Side-chain substitutions in a minibinder against a Baekduia STAS domain

The target is a STAS domain-containing protein from Baekduia.

Target sequence: MSVTSRVEHVALSGELDPVGSPGVLRAVRRAIRGGADAVVLHLEAVTFIDSSGLRALLGATDAADAAGVQLLILPGTQRVMDVVEAARLTGRLPFVGLP

Starting binder sequence: MKALSEEAILEILEIIAKKMGVPNGKKLIGELKKELSPEEKEKAKKLFKLPQKKFIEFVNFVIEAVRKNPDNKDEAFVEALKEFIKRL

Structure prediction before any mutation:
Amino acid sequence: MSVTSRVEHVALSGELDPVGSPGVLRAVRRAIRGGADAVVLHLEAVTFIDSSGLRALLGATDAADAAGVQLLILPGTQRVMDVVEAARLTGRLPFVGLP
Amino acid sequence: MKALSEEAILEILEIIAKKMGVPNGKKLIGELKKELSPEEKEKAKKLFKLPQKKFIEFVNFVIEAVRKNPDNKDEAFVEALKEFIKRL
Repeated sequence: MSVTSRVEHVALSGELDPVGSPGVLRAVRRAIRGGADAVVLHLEAVTFIDSSGLRALLGATDAADAAGVQLLILPGTQRVMDVVEAARLTGRLPFVGLP
Repeated sequence: MKALSEEAILEILEIIAKKMGVPNGKKLIGELKKELSPEEKEKAKKLFKLPQKKFIEFVNFVIEAVRKNPDNKDEAFVEALKEFIKRL
């Protein structure tokens, strides 16, 4: 393959709490190692998020930036997005399509 | 930031178009490419090299334009792409 450019989709699900949150960074790092030029995180199946989950999203954003990979985050449920907004991270994370 | 391929940009824009109710986004982009002047085509190459924040701004610019024109979503999608390209 002389040229490959790749968009990798990472569909997150369940609870982004201290148990589930480490999986976020691992999934994004795997996509980067696999040669992704852009990663799209899908949050629609995430049912809960706390400060661990928010830190994981920030860590994933930092990892993508350090690797020169575009990261986009598609919004989750209103419950999840309310937590993001309450933490004032809506403008700090690469969300697209916020209501 | 690494440059995105045209294929990656098209895939992202097609996903966004579909979510916004513009199911024929790929066709519309293809038609737009045929109508761009040589100057506009040269400017459009800058989309492949945008810093992260500008790339997110670009995607959201397109989304907002479609939202503001619910009766003409296809046209709004195309015009937003053209307008952003002109600003590059």

All structures and binding outcomes described here are computational predictions, and none has been measured.

The first mutant changes Ala8, in the binder's first helix, to Leu. The alanine only grazes target Ser5 and Val7. The substitution is expected to weaken the complex. Leucine reaches target Val7 and Ala38, but binder Met1 and Lys2 lose their contacts with target Gly68, suggesting that the added bulk displaces the N-terminus. The starting design remains the parent, the best design so far.

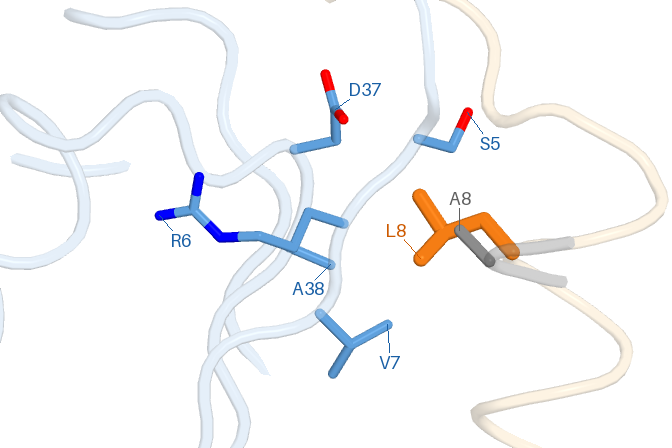
Ala8 to Leu near target Val7 and Ala38, with the old side chain gray, the new one orange and target residues blue. These views use one predicted model apiece and draw its polar contacts as dashes; the text counts only contacts that most of the models share.

Phe55, in the binder's fourth helix, rests against Gln70 and Leu72 on a target strand. Changing it to Val is predicted to lower affinity sharply. Valine scarcely reaches either residue, and the backbone hydrogen bond from binder Leu50 to target Gln70 is lost. The smaller side chain probably leaves this space underfilled.

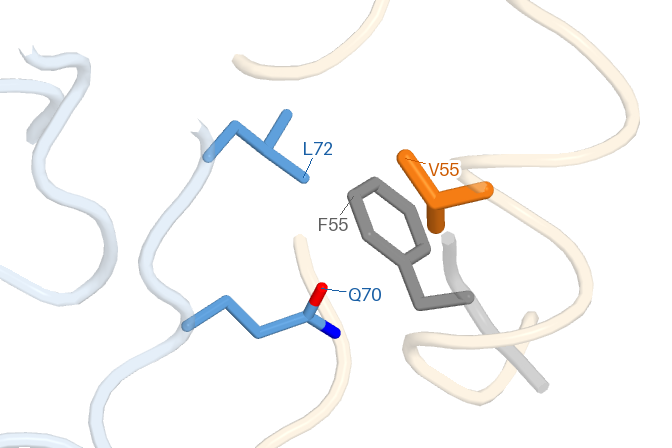
Phe55 to Val, with target Gln70 and Leu72.

The next mutant changes the same Phe55 to Gln. With it, the modelled binder appears to bind far less tightly than the parent. No reliable binding arrangement emerges, so contacts cannot be assigned. Together with valine, this suggests that the position needs both size and hydrophobicity, and Phe55 stays.

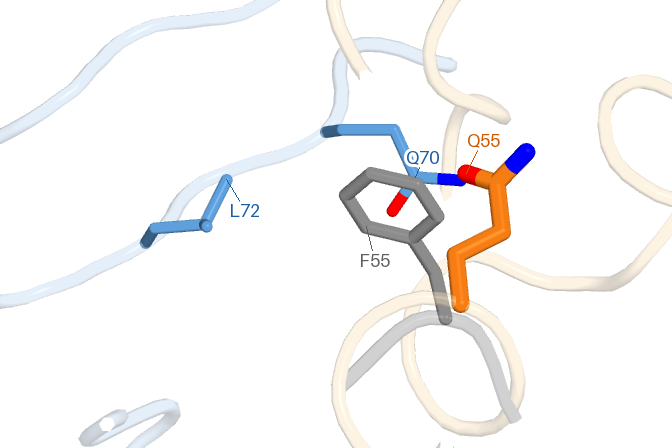
Phe55 to Gln, overlaid on the parent's pose beside target Gln70 and Leu72.

Leu4, in the binder's N-terminal loop, contacts target Asp37 and Gln70. Leu4 to Ile is expected to strengthen the complex. Isoleucine retains only the Asp37 contact, but binder Ser5 now hydrogen bonds to that aspartate and Ala8 settles against it. The β-branched residue may favor a loop shape that offers these contacts, offsetting others lost by binder Met1 and Lys2. This mutant becomes the parent.

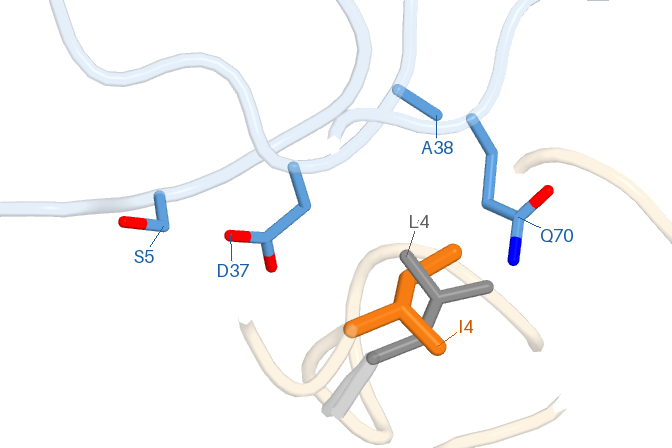
Leu4 to Ile, with target Ser5, Asp37, Ala38 and Gln70.

Arg67, in the binder's fourth helix, hydrogen bonds to the backbone of target Gly97 and Leu98. Its replacement by Trp is predicted to lower affinity. The indole lies against target Gly97, Leu98 and Pro99 but makes neither bond. Nonpolar contact seems a poor exchange for arginine's hydrogen bond donors along this loop.

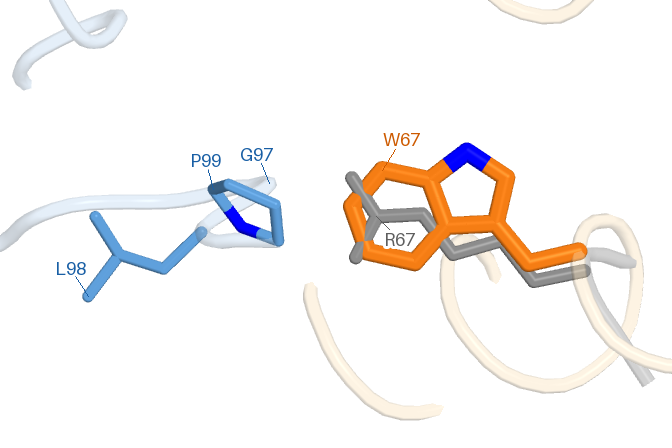
Arg67 to Trp, with target Gly97, Leu98 and Pro99.

Glu11, in the binder's first helix, lies against target Val7. With Glu11 changed to Phe, predicted binding is much weaker. The ring still meets Val7, but binder Ile12 loses that valine, Val59 loses target Leu72, and Ser5 loses its backbone bond to target Asp37. The rigid ring may disturb the seating of its neighbors while adding little itself.

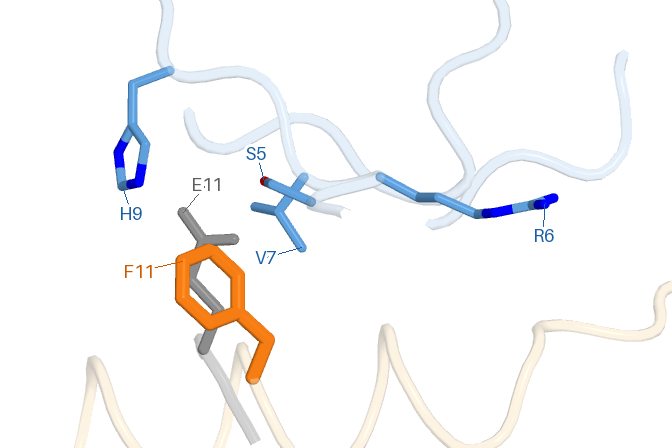
Glu11 to Phe, with target Val7 and His9.

Ile63, in the binder's fourth helix, covers target Val96 and Gly97. Ile63 to Gln is expected to weaken the complex greatly. Glutamine hydrogen bonds to the Gly97 backbone, but the binder shifts and its Ser5 no longer bonds to target Asp37. The new bond apparently cannot replace hydrophobic contact with Val96.

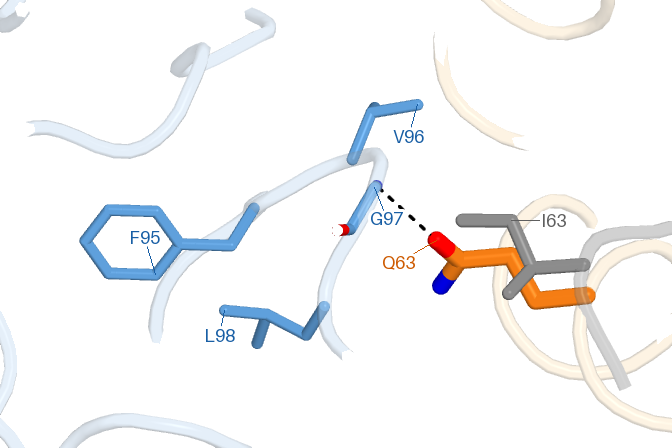
Ile63 to Gln near target Val96 and Gly97, with the parent binder overlaid on the new pose.

Gln52, also in the binder's fourth helix, makes only glancing contacts in this parent, including with target Asp65, Gln70 and Leu71. Shortening it to Asn is predicted to raise affinity. Asparagine hydrogen bonds to Gln70 and to the Leu71 backbone, probably because the shorter side chain holds its amide at a better distance from the strand. Asn52 joins Ile4 in the new parent.

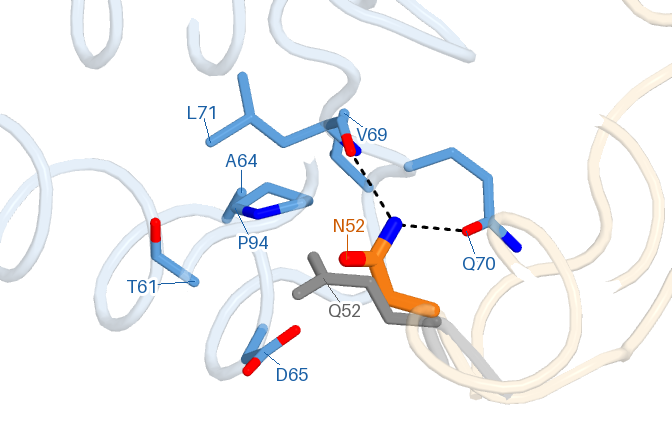
Gln52 to Asn, with target Asp65, Gln70 and Leu71.

Asp71 sits in a binder loop and has no persistent contact with the target. With Asp71 changed to Lys, the modelled binder appears to bind about as tightly. Lysine finds no partner either, so the charge reversal is probably too remote to matter. The parent is retained.

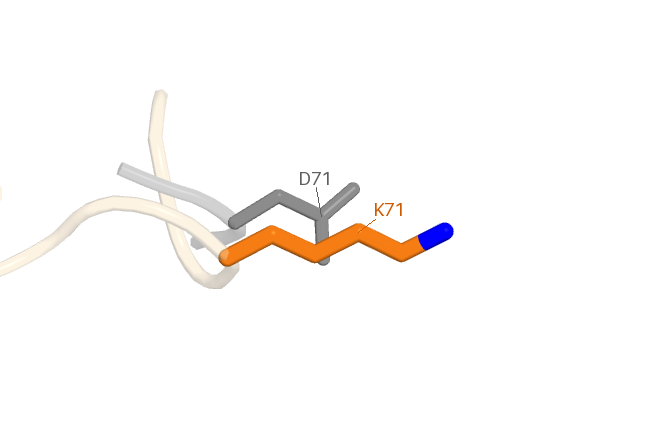
Asp71 to Lys, with no target residue close enough to be drawn.

Val59, in the binder's fourth helix, touches target Val96. Val59 to Asp is expected to weaken the complex severely. Aspartate stays against Val96 and bonds to the backbone of target Gly97, but the binder moves, breaking the bonds from its Leu50 and Asn52 to target Gln70 and Leu71, respectively. Burying a carboxylate against this nonpolar surface is likely to be costly.

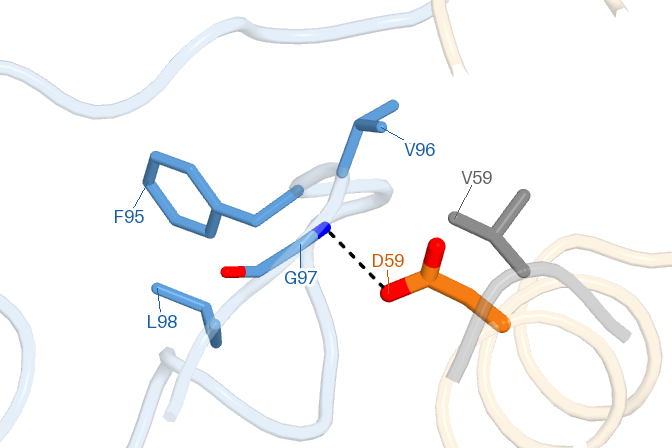
Val59 to Asp near target Val96 and Gly97, with the parent binder overlaid on the new pose.

Pro51, in the loop preceding the binder's fourth helix, brushes target Gln70. Its replacement by Asn is predicted to leave affinity essentially intact. Asparagine is equally peripheral, and a backbone bond gained between binder Lys2 and target Gly68 brings no evident benefit. Proline seems dispensable here, but the parent is unchanged.

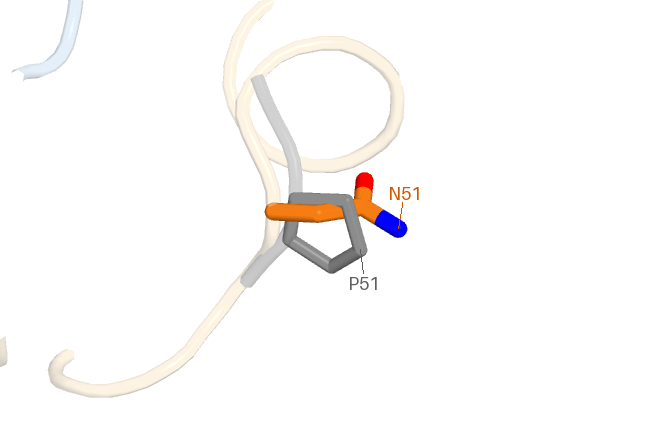
Pro51 to Asn, with no target residue near enough to be shown.

Lys19, in the binder's first helix, makes light contact with target Leu74. With Lys19 changed to Trp, predicted binding is far weaker. Tryptophan spreads over target Leu74, Pro75 and Gly97, and new contacts form elsewhere, but binder Leu50 and Asn52 both lose their bonds to target Gln70. Accommodating the ring may pull the binder away from these more useful interactions.

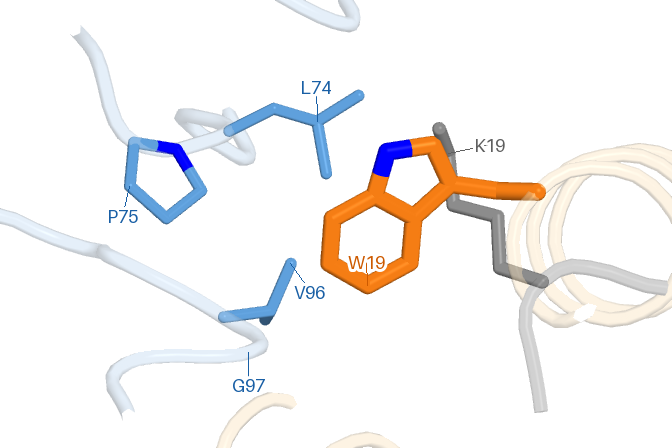
Lys19 to Trp, with target Leu74, Pro75 and Gly97.

Another mutant changes binder Arg67, the partner of the target's Gly97 and Leu98 backbone, to Phe. This is expected to weaken the complex. Phenylalanine makes no lasting contact with the target. Both aromatic replacements forfeit the backbone bonds, which supports the inference that these bonds are arginine's main contribution.

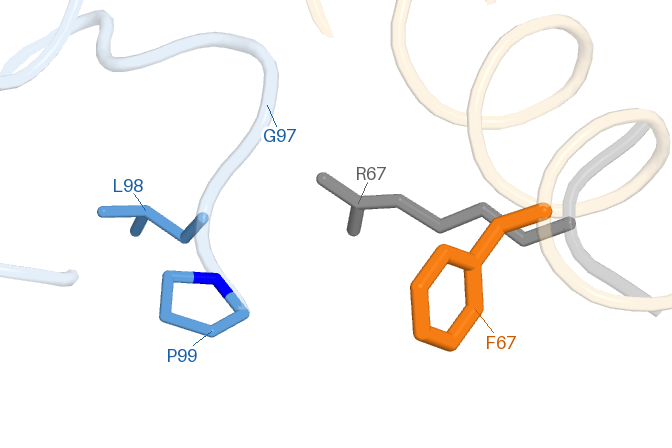
Arg67 to Phe, with target Gly97, Leu98 and Pro99.

Ile56, in the binder's fourth helix, nestles among target Leu72, Pro94 and Val96. Ile56 to Lys is predicted to lower affinity substantially. Lysine keeps only Pro94, and binder Asn52 exchanges its bond to the target Leu71 backbone for one to target Asp65. A flexible, charged side chain probably cannot fill this hydrophobic patch as isoleucine does.

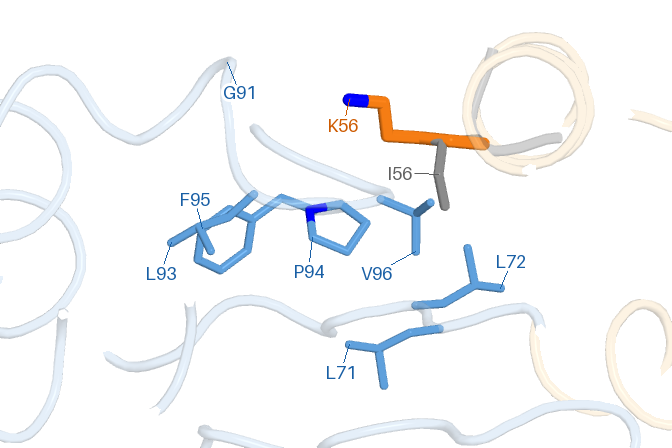
Ile56 to Lys, with target Leu72, Pro94 and Val96.

Ser5, in the binder's N-terminal loop, hydrogen bonds to target Asp37 through its backbone and side chain. With Ser5 changed to Gln, the modelled binder appears to bind less tightly. Glutamine only skims Asp37, and both bonds disappear. A short hydroxyl seems better placed to share the carboxylate with the adjacent backbone.

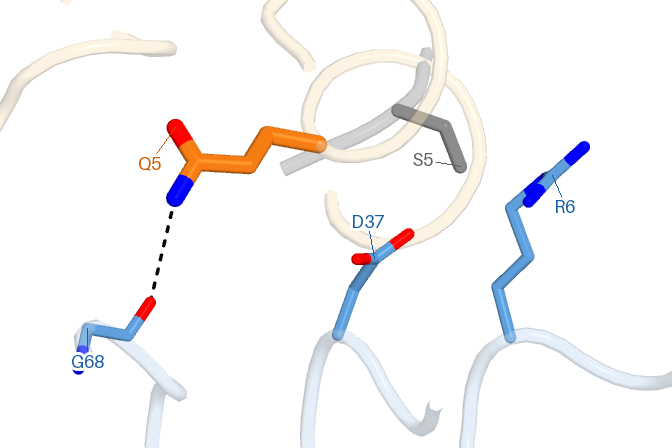
Ser5 to Gln, with target Arg6, Asp37 and Gly68.

Binder Ile63, which contacts target Val96 and Gly97, is again changed to Gln, now in the parent carrying Asn52. The complex is expected to be much weaker. Glutamine hardly engages the target loop, the binder shifts, and Asn52 loses its bonds to target Gln70 and Leu71. A large penalty in both backgrounds points to a need for nonpolar contact here.

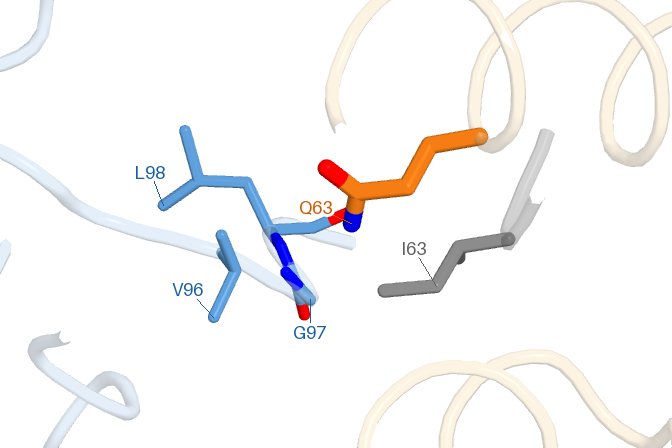
Ile63 to Gln, with target Val96, Gly97 and Leu98.

Ile15, in the binder's first helix, only just reaches target His9. Ile15 to Phe is predicted to raise affinity. The ring lies across target His9, His42 and Leu74, and binder Val59 regains contact with target Leu72. A larger, flat side chain appears to cover a stretch of sheet that isoleucine leaves open. This mutant becomes the parent.

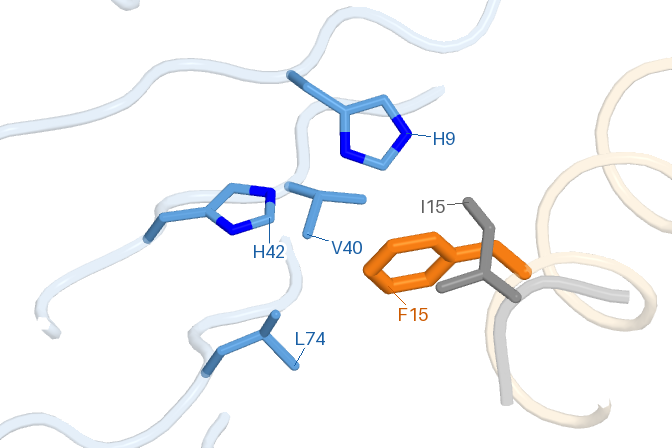
Ile15 to Phe, with target His9, Val40, His42 and Leu74.

Lys2, at the binder's N-terminus, forms a salt bridge with target Asp37, bonds to the backbone of target Ala36 and touches target Gly68. With Lys2 changed to Ala, predicted binding is about as tight. Only a faint Gly68 contact remains, so the lysine's interactions may be too exposed or mobile to contribute much. The parent keeps Lys2.

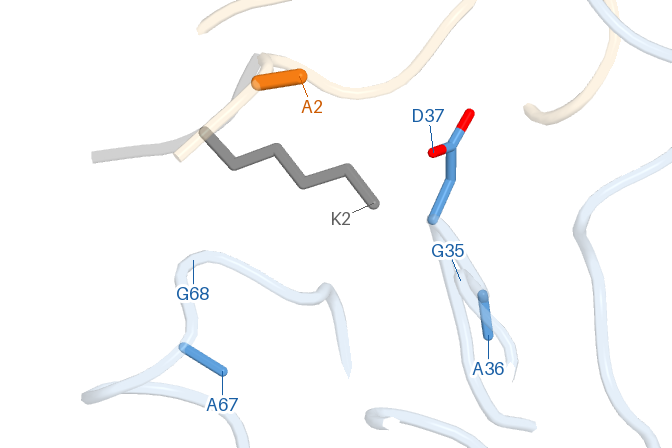
Lys2 to Ala, with target Ala36, Asp37 and Gly68.

Binder Pro51, in marginal contact with target Gln70, is next changed to His. The substitution is expected to weaken the complex. Histidine is just as marginal, but binder Leu50 loses its backbone bond to Gln70 and the hydrogen bonds of binder Asn52 rearrange. Since asparagine is tolerated, the bulkier imidazole, more than the loss of proline, may be what disturbs the loop.

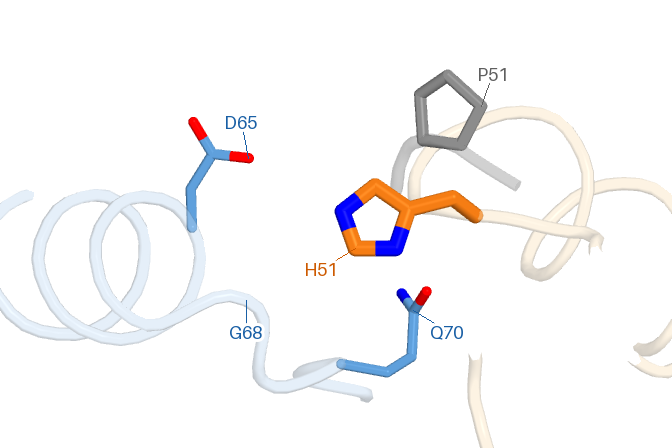
Pro51 to His, with target Asp65, Gly68 and Gln70.

The best design overall carries Leu4 to Ile, Gln52 to Asn and Ile15 to Phe. Its interface is modelled with confidence, and it is predicted to bind far better than the starting design.

Final binder sequence: MKAISEEAILEILEFIAKKMGVPNGKKLIGELKKELSPEEKEKAKKLFKLPNKKFIEFVNFVIEAVRKNPDNKDEAFVEALKEFIKRL

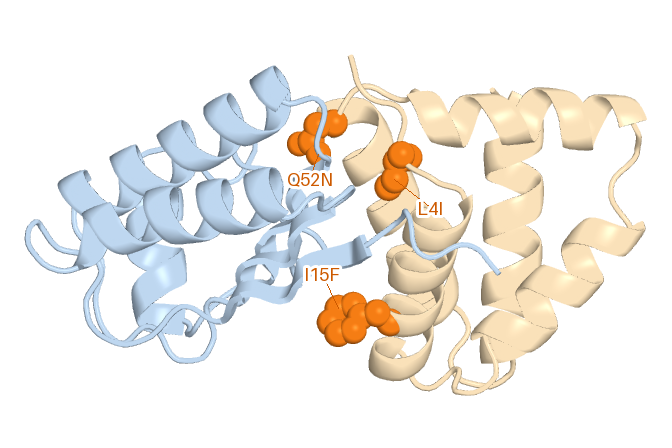
The final complex, with the target pale blue, the binder pale orange and the side chains that differ from the start as orange spheres.

For this target, the predictions favor a hydrophobic center over Leu72, Pro94 and Val96. The binder supplies it with a large aromatic at position 55 and branched aliphatic residues at 56, 59 and 63, supported by Ile12. Phenylalanine at binder position 15 extends this cover across target His9, His42 and Leu74.

Around that center, the predictions favor polar groups of the appropriate length: binder Ser5, preceded by Ile4, for target Asp37; binder Asn52 and the Leu50 backbone for the target strand at Gln70 and Leu71; and binder Arg67, alongside Asn60, for the target backbone around Gly97. The binder's Lys2 and Asp71 appear replaceable, and its position 51 accepts asparagine.

The changes to avoid in the binder are polar or charged residues in the hydrophobic center, a small residue at 55, aromatic rings at 67, and added bulk at 5, 8, 11, 19 or 51. A new contact tends to improve predicted binding only when the rest of the interface stays seated.